Q: The target is a SnoaL-like domain-containing protein from Alphaproteobacteria, with this sequence: MTVKLPQPLVDYFAAKNRHDIDGMLIPFSPHATVRDEGKTHQGAVAIRDWMEATTRKYRVTVEVADATADGNAWRVAGIVSGNFPGSPATLHYNFTLADEGITRLDIGA

The starting binder is a nanobody, numbered sequentially rather than by an antibody scheme: QLQLVESGGGLVQAGGSMRLSCAASRNVGDFLVGWHRQAPGKQRELVAKIYGTATAYADSVKGRFTISRDNTKNTVYLQMNSLKVEDTAVYYCAAFDLLDGVTYWGQGTQVTVSS

Backbone model:
Amino acid sequence: MTVKLPQPLVDYFAAKNRHDIDGMLIPFSPHATVRDEGKTHQGAVAIRDWMEATTRKYRVTVEVADATADGNAWRVAGIVSGNFPGSPATLHYNFTLADEGITRLDIGA
Amino acid sequence: QLQLVESGGGLVQAGGSMRLSCAASRNVGDFLVGWHRQAPGKQRELVAKIYGTATAYADSVKGRFTISRDNTKNTVYLQMNSLKVEDTAVYYCAAFDLLDGVTYWGQGTQVTVSS
Repeated sequence: MTVKLPQPLVDYFAAKNRHDIDGMLIPFSPHATVRDEGKTHQGAVAIRDWMEATTRKYRVTVEVADATADGNAWRVAGIVSGNFPGSPATLHYNFTLADEGITRLDIGA
Repeated sequence: QLQLVESGGGLVQAGGSMRLSCAASRNVGDFLVGWHRQAPGKQRELVAKIYGTATAYADSVKGRFTISRDNTKNTVYLQMNSLKVEDTAVYYCAAFDLLDGVTYWGQGTQVTVSS
């Protein structure tokens, strides 16, 4: 069952599909943590660098296929297209939200 | 280092408008700048933030408040429209420096919305 995403997540995916780094970053808490590809990126500086590098490397777009909520946790299944072997692929975006925005994002298969 | 000075607060009737200014002692174009507020007896909350051309708003103010900036004056603004009594708070400007991870705060400006 598809539910309406919270605005920070809507903004994040919209910016990601435009490859807009500033727009991808602003929904995040400056103290957030991102885990992707087995690596951890802590804080706004590291997260911005991660966004720039992955956008440059893969030029991904994401179609949200499904989303579920459990309190302030959101699990989003995205169909990801980009410059990588085996595109498109389904990835799972596990968000934690707070008043200041996204505080944690774990991406996995 | 970085000095932030808020201005423009005061008393306003419900339904009215007010613009707050946050004057920075130097360029903050590379900072994540935000307005926060603290009402009596409540925790401080984020109201709006700006980074580059991107903006974000708390649900409680979306559609009524607009954050903007003027890089030639090193100033960030908060335009507040359709003010409600529950908007009464001390409003703080904050700038987060992505280079050193430090947040700088102003001293705040009081906004009081009367019914």

Where on the target does it sit?

A: On a patch of helices and loops. In the binder's CDR2 loop, K49 hydrogen-bonds to the backbone of target I26, F28 and E100. Binder Y51 lies against target D22, L25, I26 and R48, hydrogen-bonding to R48. Binder A54 rests on target D22 and I26, and F96 in CDR3 meets target P30. Every structure and outcome here is a computed view of the interface, not a laboratory measurement.

Q: Each candidate is compared with the best design so far, the reference. What does L98K+L99Y in CDR3 do?

A: The modelled interaction gets much weaker. Both leucines graze target V45, and L98 also brushes target L25, A44 and R48. The candidate cannot be placed reliably. Lysine may suit that greasy, arginine-flanked patch poorly, but neither change is isolated.

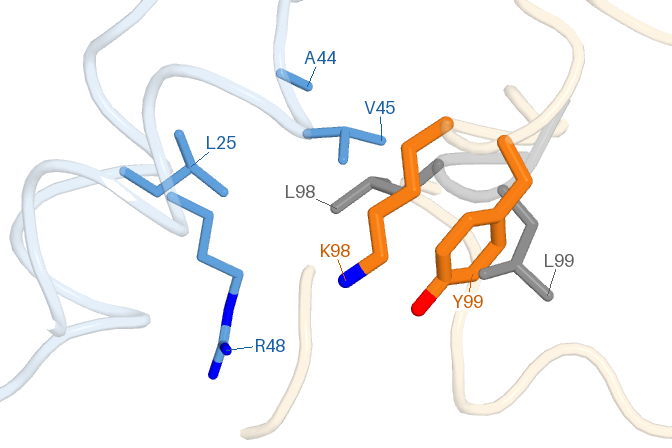
L98K+L99Y near target L25, A44, V45 and R48, with old side chains gray, new ones orange and target residues blue. In every panel, a dashed line is a polar contact in that particular model; the text goes by what most predictions agree on, which may be fewer bonds.

Q: And I50V+L98V?

A: Predicted affinity is lower. Binder I50 in CDR2 only skims target I26, as L98 skims its patch. Shortening both may remove light contacts, though the new arrangement is uncertain.

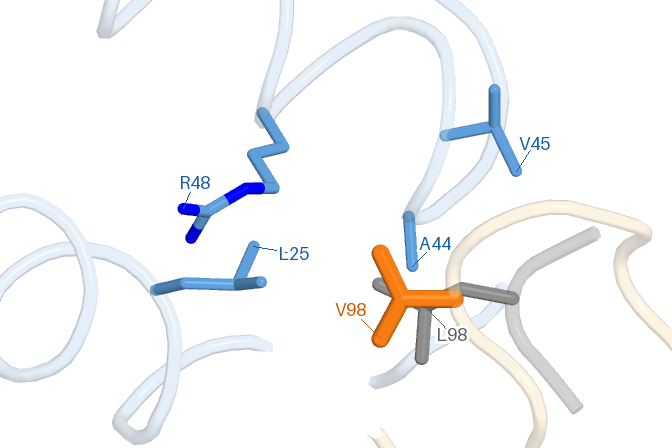
L98V beside target L25, A44, V45 and R48.

Q: What about Y51N+A56G in CDR2?

A: It is a far poorer predicted binder, with no dependable placement. Asparagine probably cannot cover target L25 and I26 while reaching R48 as tyrosine does. Glycine also removes a methyl near target I26.

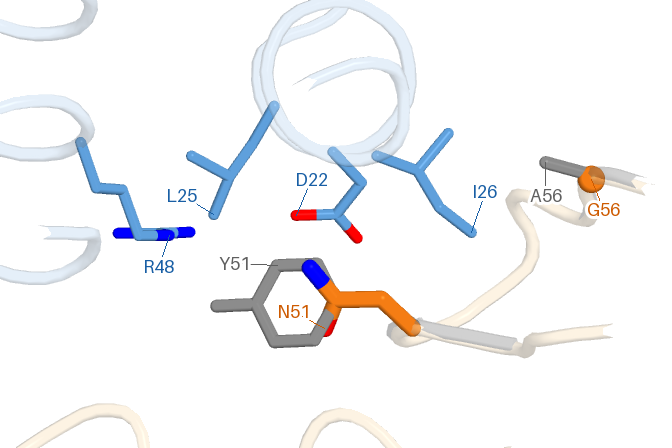
Y51N+A56G laid onto the reference pose, with target D22, L25, I26 and R48.

Q: How does Y51L+A54G+T55L fare?

A: Predicted affinity is much lower, and the geometry is unresolved. Leucine cannot make tyrosine's hydrogen bond to target R48, and glycine lacks the methyl of binder A54. T55 only brushes target I26, but any of these changes could contribute.

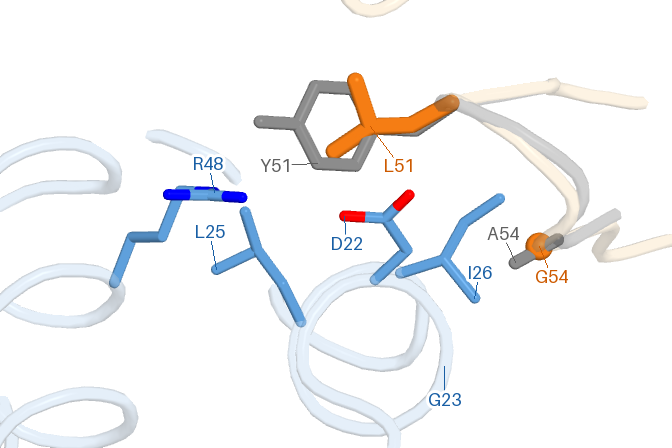
Y51L+A54G laid onto the reference pose, with target D22, L25, I26 and R48.

Q: What happens with G29A+L32F+G52S, across CDR1 and CDR2?

A: Predicted affinity is about the same, so the starting design remains the reference. Binder position 29 makes no lasting contact either way. F32 newly meets target L25 and I26, and S52 hydrogen-bonds to target D22, which glycine only grazes. Framework L46 gains a backbone hydrogen bond to target D99, but binder E45 also approaches that like charge, perhaps offsetting the gains.

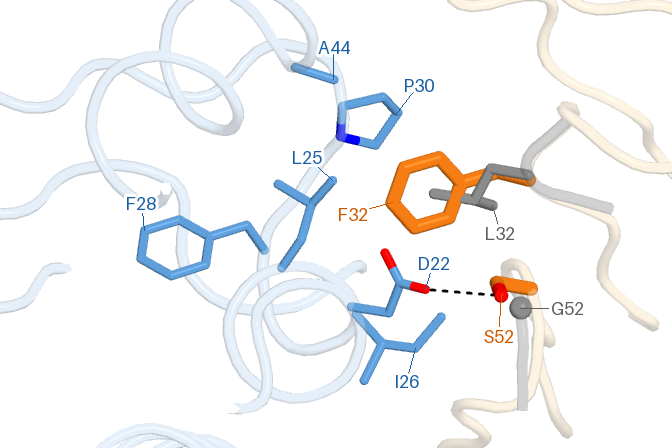
L32F+G52S with target D22, L25, I26 and nearby residues.

Q: And K49E+F96K+L98Y?

A: The modelled interaction becomes far weaker, leaving no trustworthy pose. Glutamate cannot donate lysine's hydrogen bonds to the target backbone, a plausible cause. However, the ring against target P30 also disappears, and binder position 98 grows bulkier.

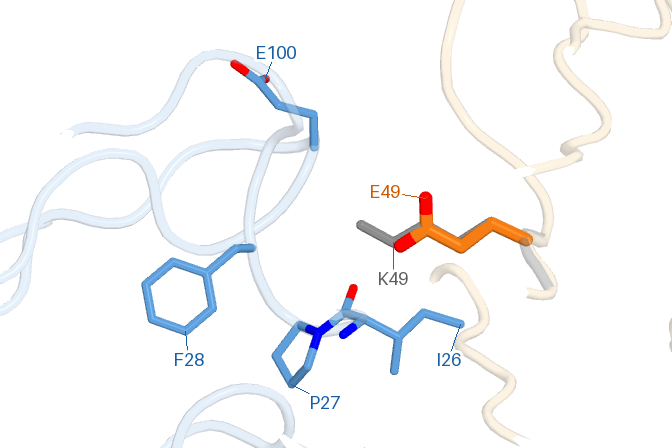
K49E laid onto the reference pose, with target I26, P27, F28 and E100.

Q: What comes of Y51H+L98E?

A: A much poorer predicted binder, whose contacts cannot be assigned. Histidine may be too short to reproduce tyrosine's bond to target R48. Glutamate might pair with that arginine, but would also bring charge beside the target's nonpolar L25, A44 and V45.

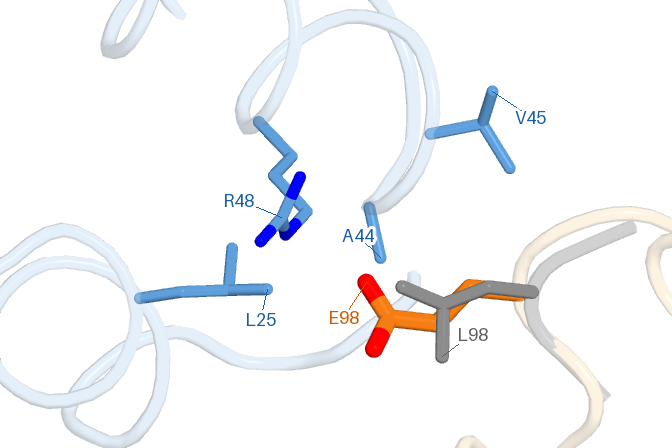
L98E laid onto the reference pose, with target L25, A44, V45 and R48.

Q: What about G52Y+L99V+G101S?

A: The modelled interaction gets stronger, and this becomes the reference. Binder Y52 now rests against target D22. In CDR3, V99 still skims target V45, and S101 newly brushes target H31. Binder L46 also gains a backbone hydrogen bond to target D99. The added tyrosine surface may help, though the credit is shared.

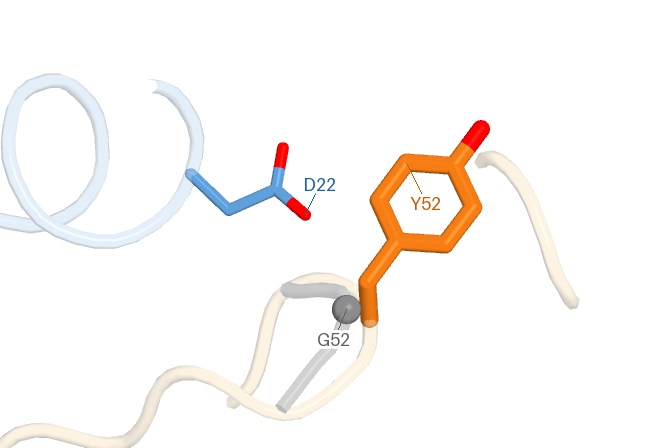
G52Y beside target D22.

Q: How does L32I+L98I compare?

A: Predicted affinity is higher, and both changes carry forward. Binder position 32 has no persistent contact before or after, while position 98 sits against target A44 and V45 either way. Elsewhere, binder K62 gains a hydrogen bond to target Q7. Isoleucine's branching may adjust the loops, but the local contacts do not explain the gain.

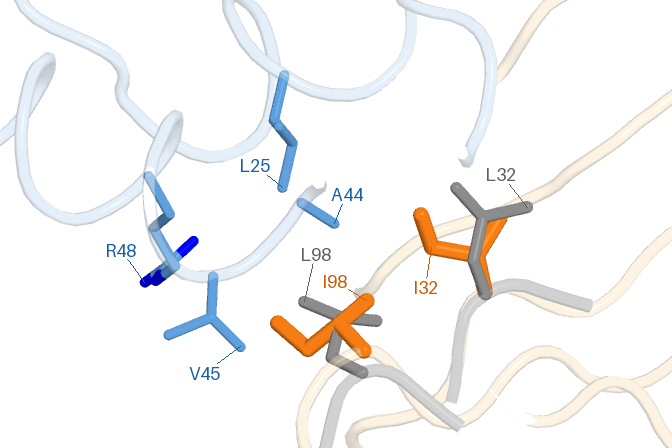
L32I+L98I with target L25, A44, V45 and R48.

Q: And I50F+Y51K+T55D?

A: This is a far poorer predicted binder, without a reliable pose. Lysine would put positive charge where tyrosine hydrogen-bonds to target R48, suggesting repulsion. Binder I50 and T55 only graze target I26, and their part is unclear.

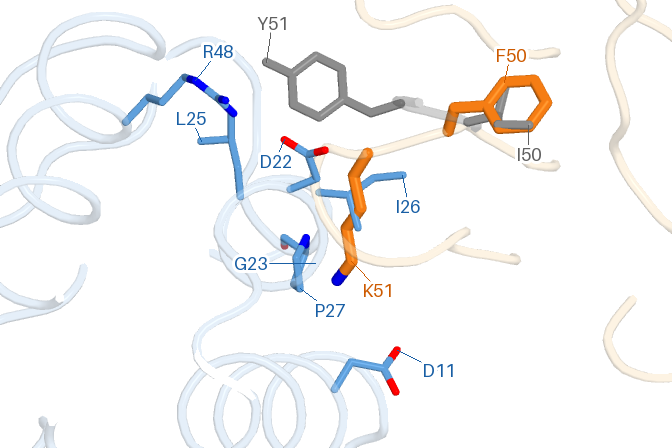
I50F+Y51K laid onto the reference pose, with target residues including D22, L25, I26 and R48.

Q: What does Y51F+Y52F+T55G do?

A: Predicted affinity falls sharply, and placement becomes uncertain. Both rings remain but lose their hydroxyls, including the one presumably bonding to target R48. That hints that a ring alone is insufficient, although glycine could also loosen CDR2.

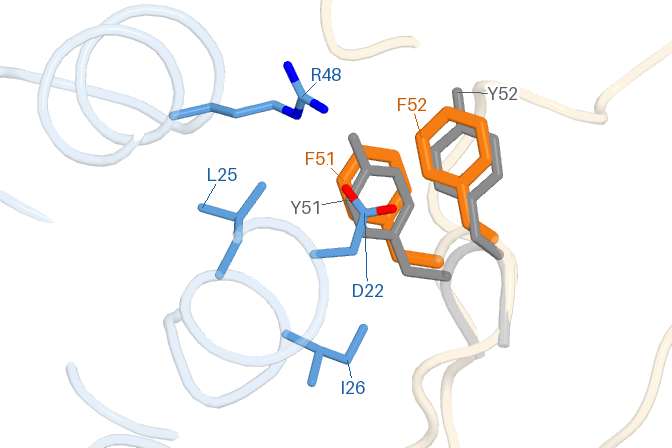
Y51F+Y52F with target D22, L25, I26 and R48.

Q: What about Y52G alone?

A: The modelled interaction gets much weaker, with no settled pose. This isolates the tyrosine, whose contact with target D22 appears important in this reference. The starting design finds its pose with glycine here, so the dependence probably reflects the surrounding sequence.

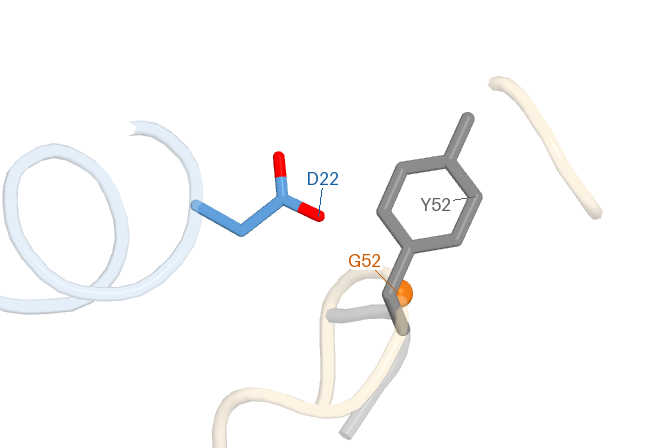
Y52G beside target D22.

Q: And A54M?

A: Predicted affinity is far lower. Alanine fits against target D22 and I26, and there may be no room for methionine's longer chain. Crowding is an inference, since the candidate has no dependable structure on the target.

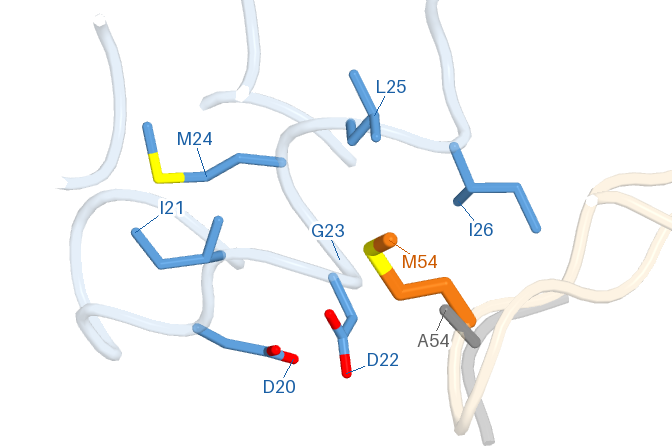
A54M laid onto the reference pose, with target D20 through I26.

Q: How does Y51L+I98V fare?

A: It makes a much poorer predicted binder, with unresolved contacts. Leucine lacks the ring lying on target L25 and I26 and cannot hydrogen-bond to R48. Valine may also reach target A44 and V45 less well.

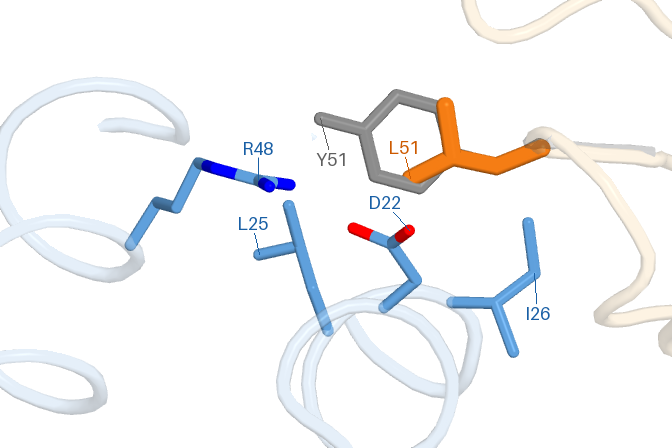
Y51L with target D22, L25, I26 and R48.

Q: What happens with K49M+Y52N+F96V?

A: The modelled interaction is far weaker, and the binder shifts. M49 keeps contact with target I26 but loses the backbone hydrogen bonds. N52 adds a hydrogen bond to target D22, and V96 still meets target P30. Meanwhile, binder L46 and Y51 lose their bonds to target D99 and R48, and binder A54 leaves target I26. Lysine may anchor the pose, but it is not changed alone.

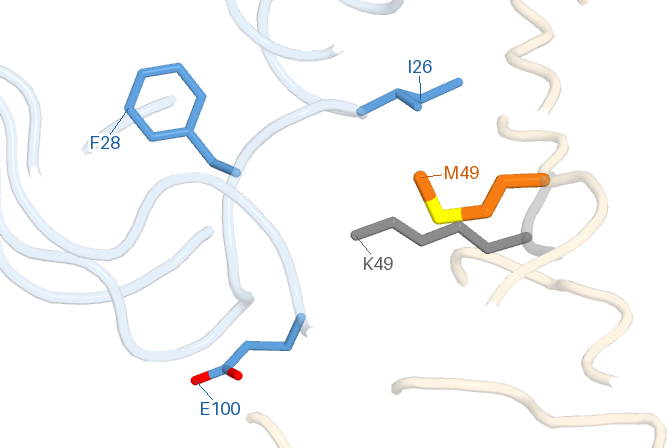
K49M with target I26, F28 and E100.

Q: And D100S in CDR3?

A: Predicted affinity is much higher, making this the reference. Neither aspartate nor serine holds a lasting contact with the target, so contacts do not explain it. Removing negative charge might ease repulsion from a site bearing target D22, D99 and E100, or alter the loop's preferred shape.

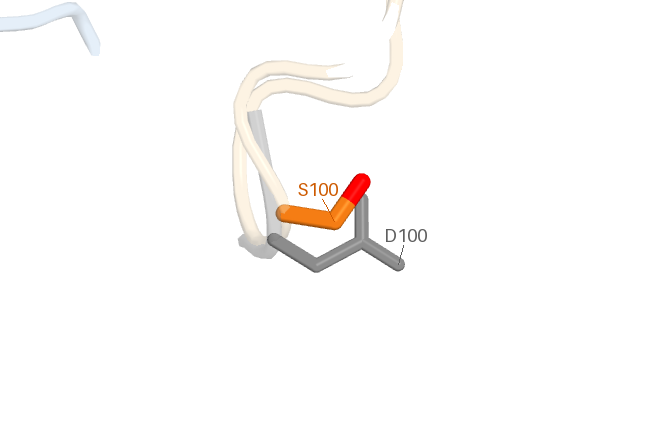
D100S, with no target residue close enough to draw.

Q: Which design comes out best overall?

A: The one carrying L32I+G52Y+L98I+L99V+D100S+G101S, a far better predicted binder than the start, with a confidently modelled interface. Its sequence is: QLQLVESGGGLVQAGGSMRLSCAASRNVGDFIVGWHRQAPGKQRELVAKIYYTATAYADSVKGRFTISRDNTKNTVYLQMNSLKVEDTAVYYCAAFDIVSSVTYWGQGTQVTVSS

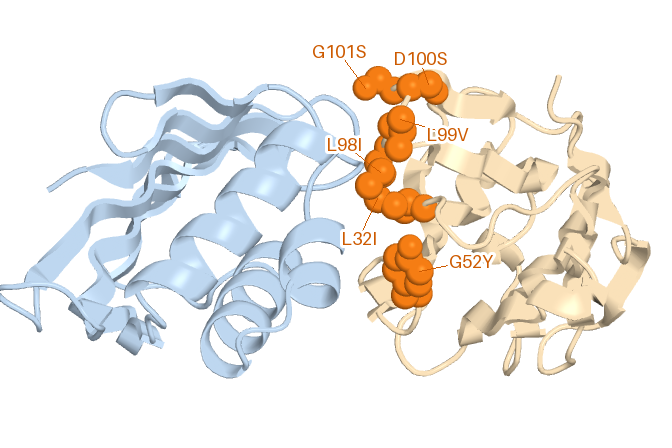
The final complex, with the target pale blue, the binder pale orange and side chains differing from the start as orange spheres.

Q: What does this target want from a binder?

A: The predictions favor a CDR2 fitted around target D22 and I26. That means lysine at binder position 49 to bond to the target backbone, tyrosine at 51 to cover the helix and reach target R48, tyrosine at 52 against target D22, and a small alanine at 54. Single changes support Y52 and A54, whereas the case for K49 and Y51 rests on contacts and combined changes.

In CDR3, they favor nonpolar F96 on target P30 and A44, I98 on target A44, and serine over aspartate at binder position 100. Framework H36 and L46 add contact with target E100, and the L46 backbone bonds to target D99.

The predictions argue against replacing binder K49 or Y51, returning 52 to glycine or putting a long side chain at 54. More tentatively, they disfavor charged or shorter residues at 98.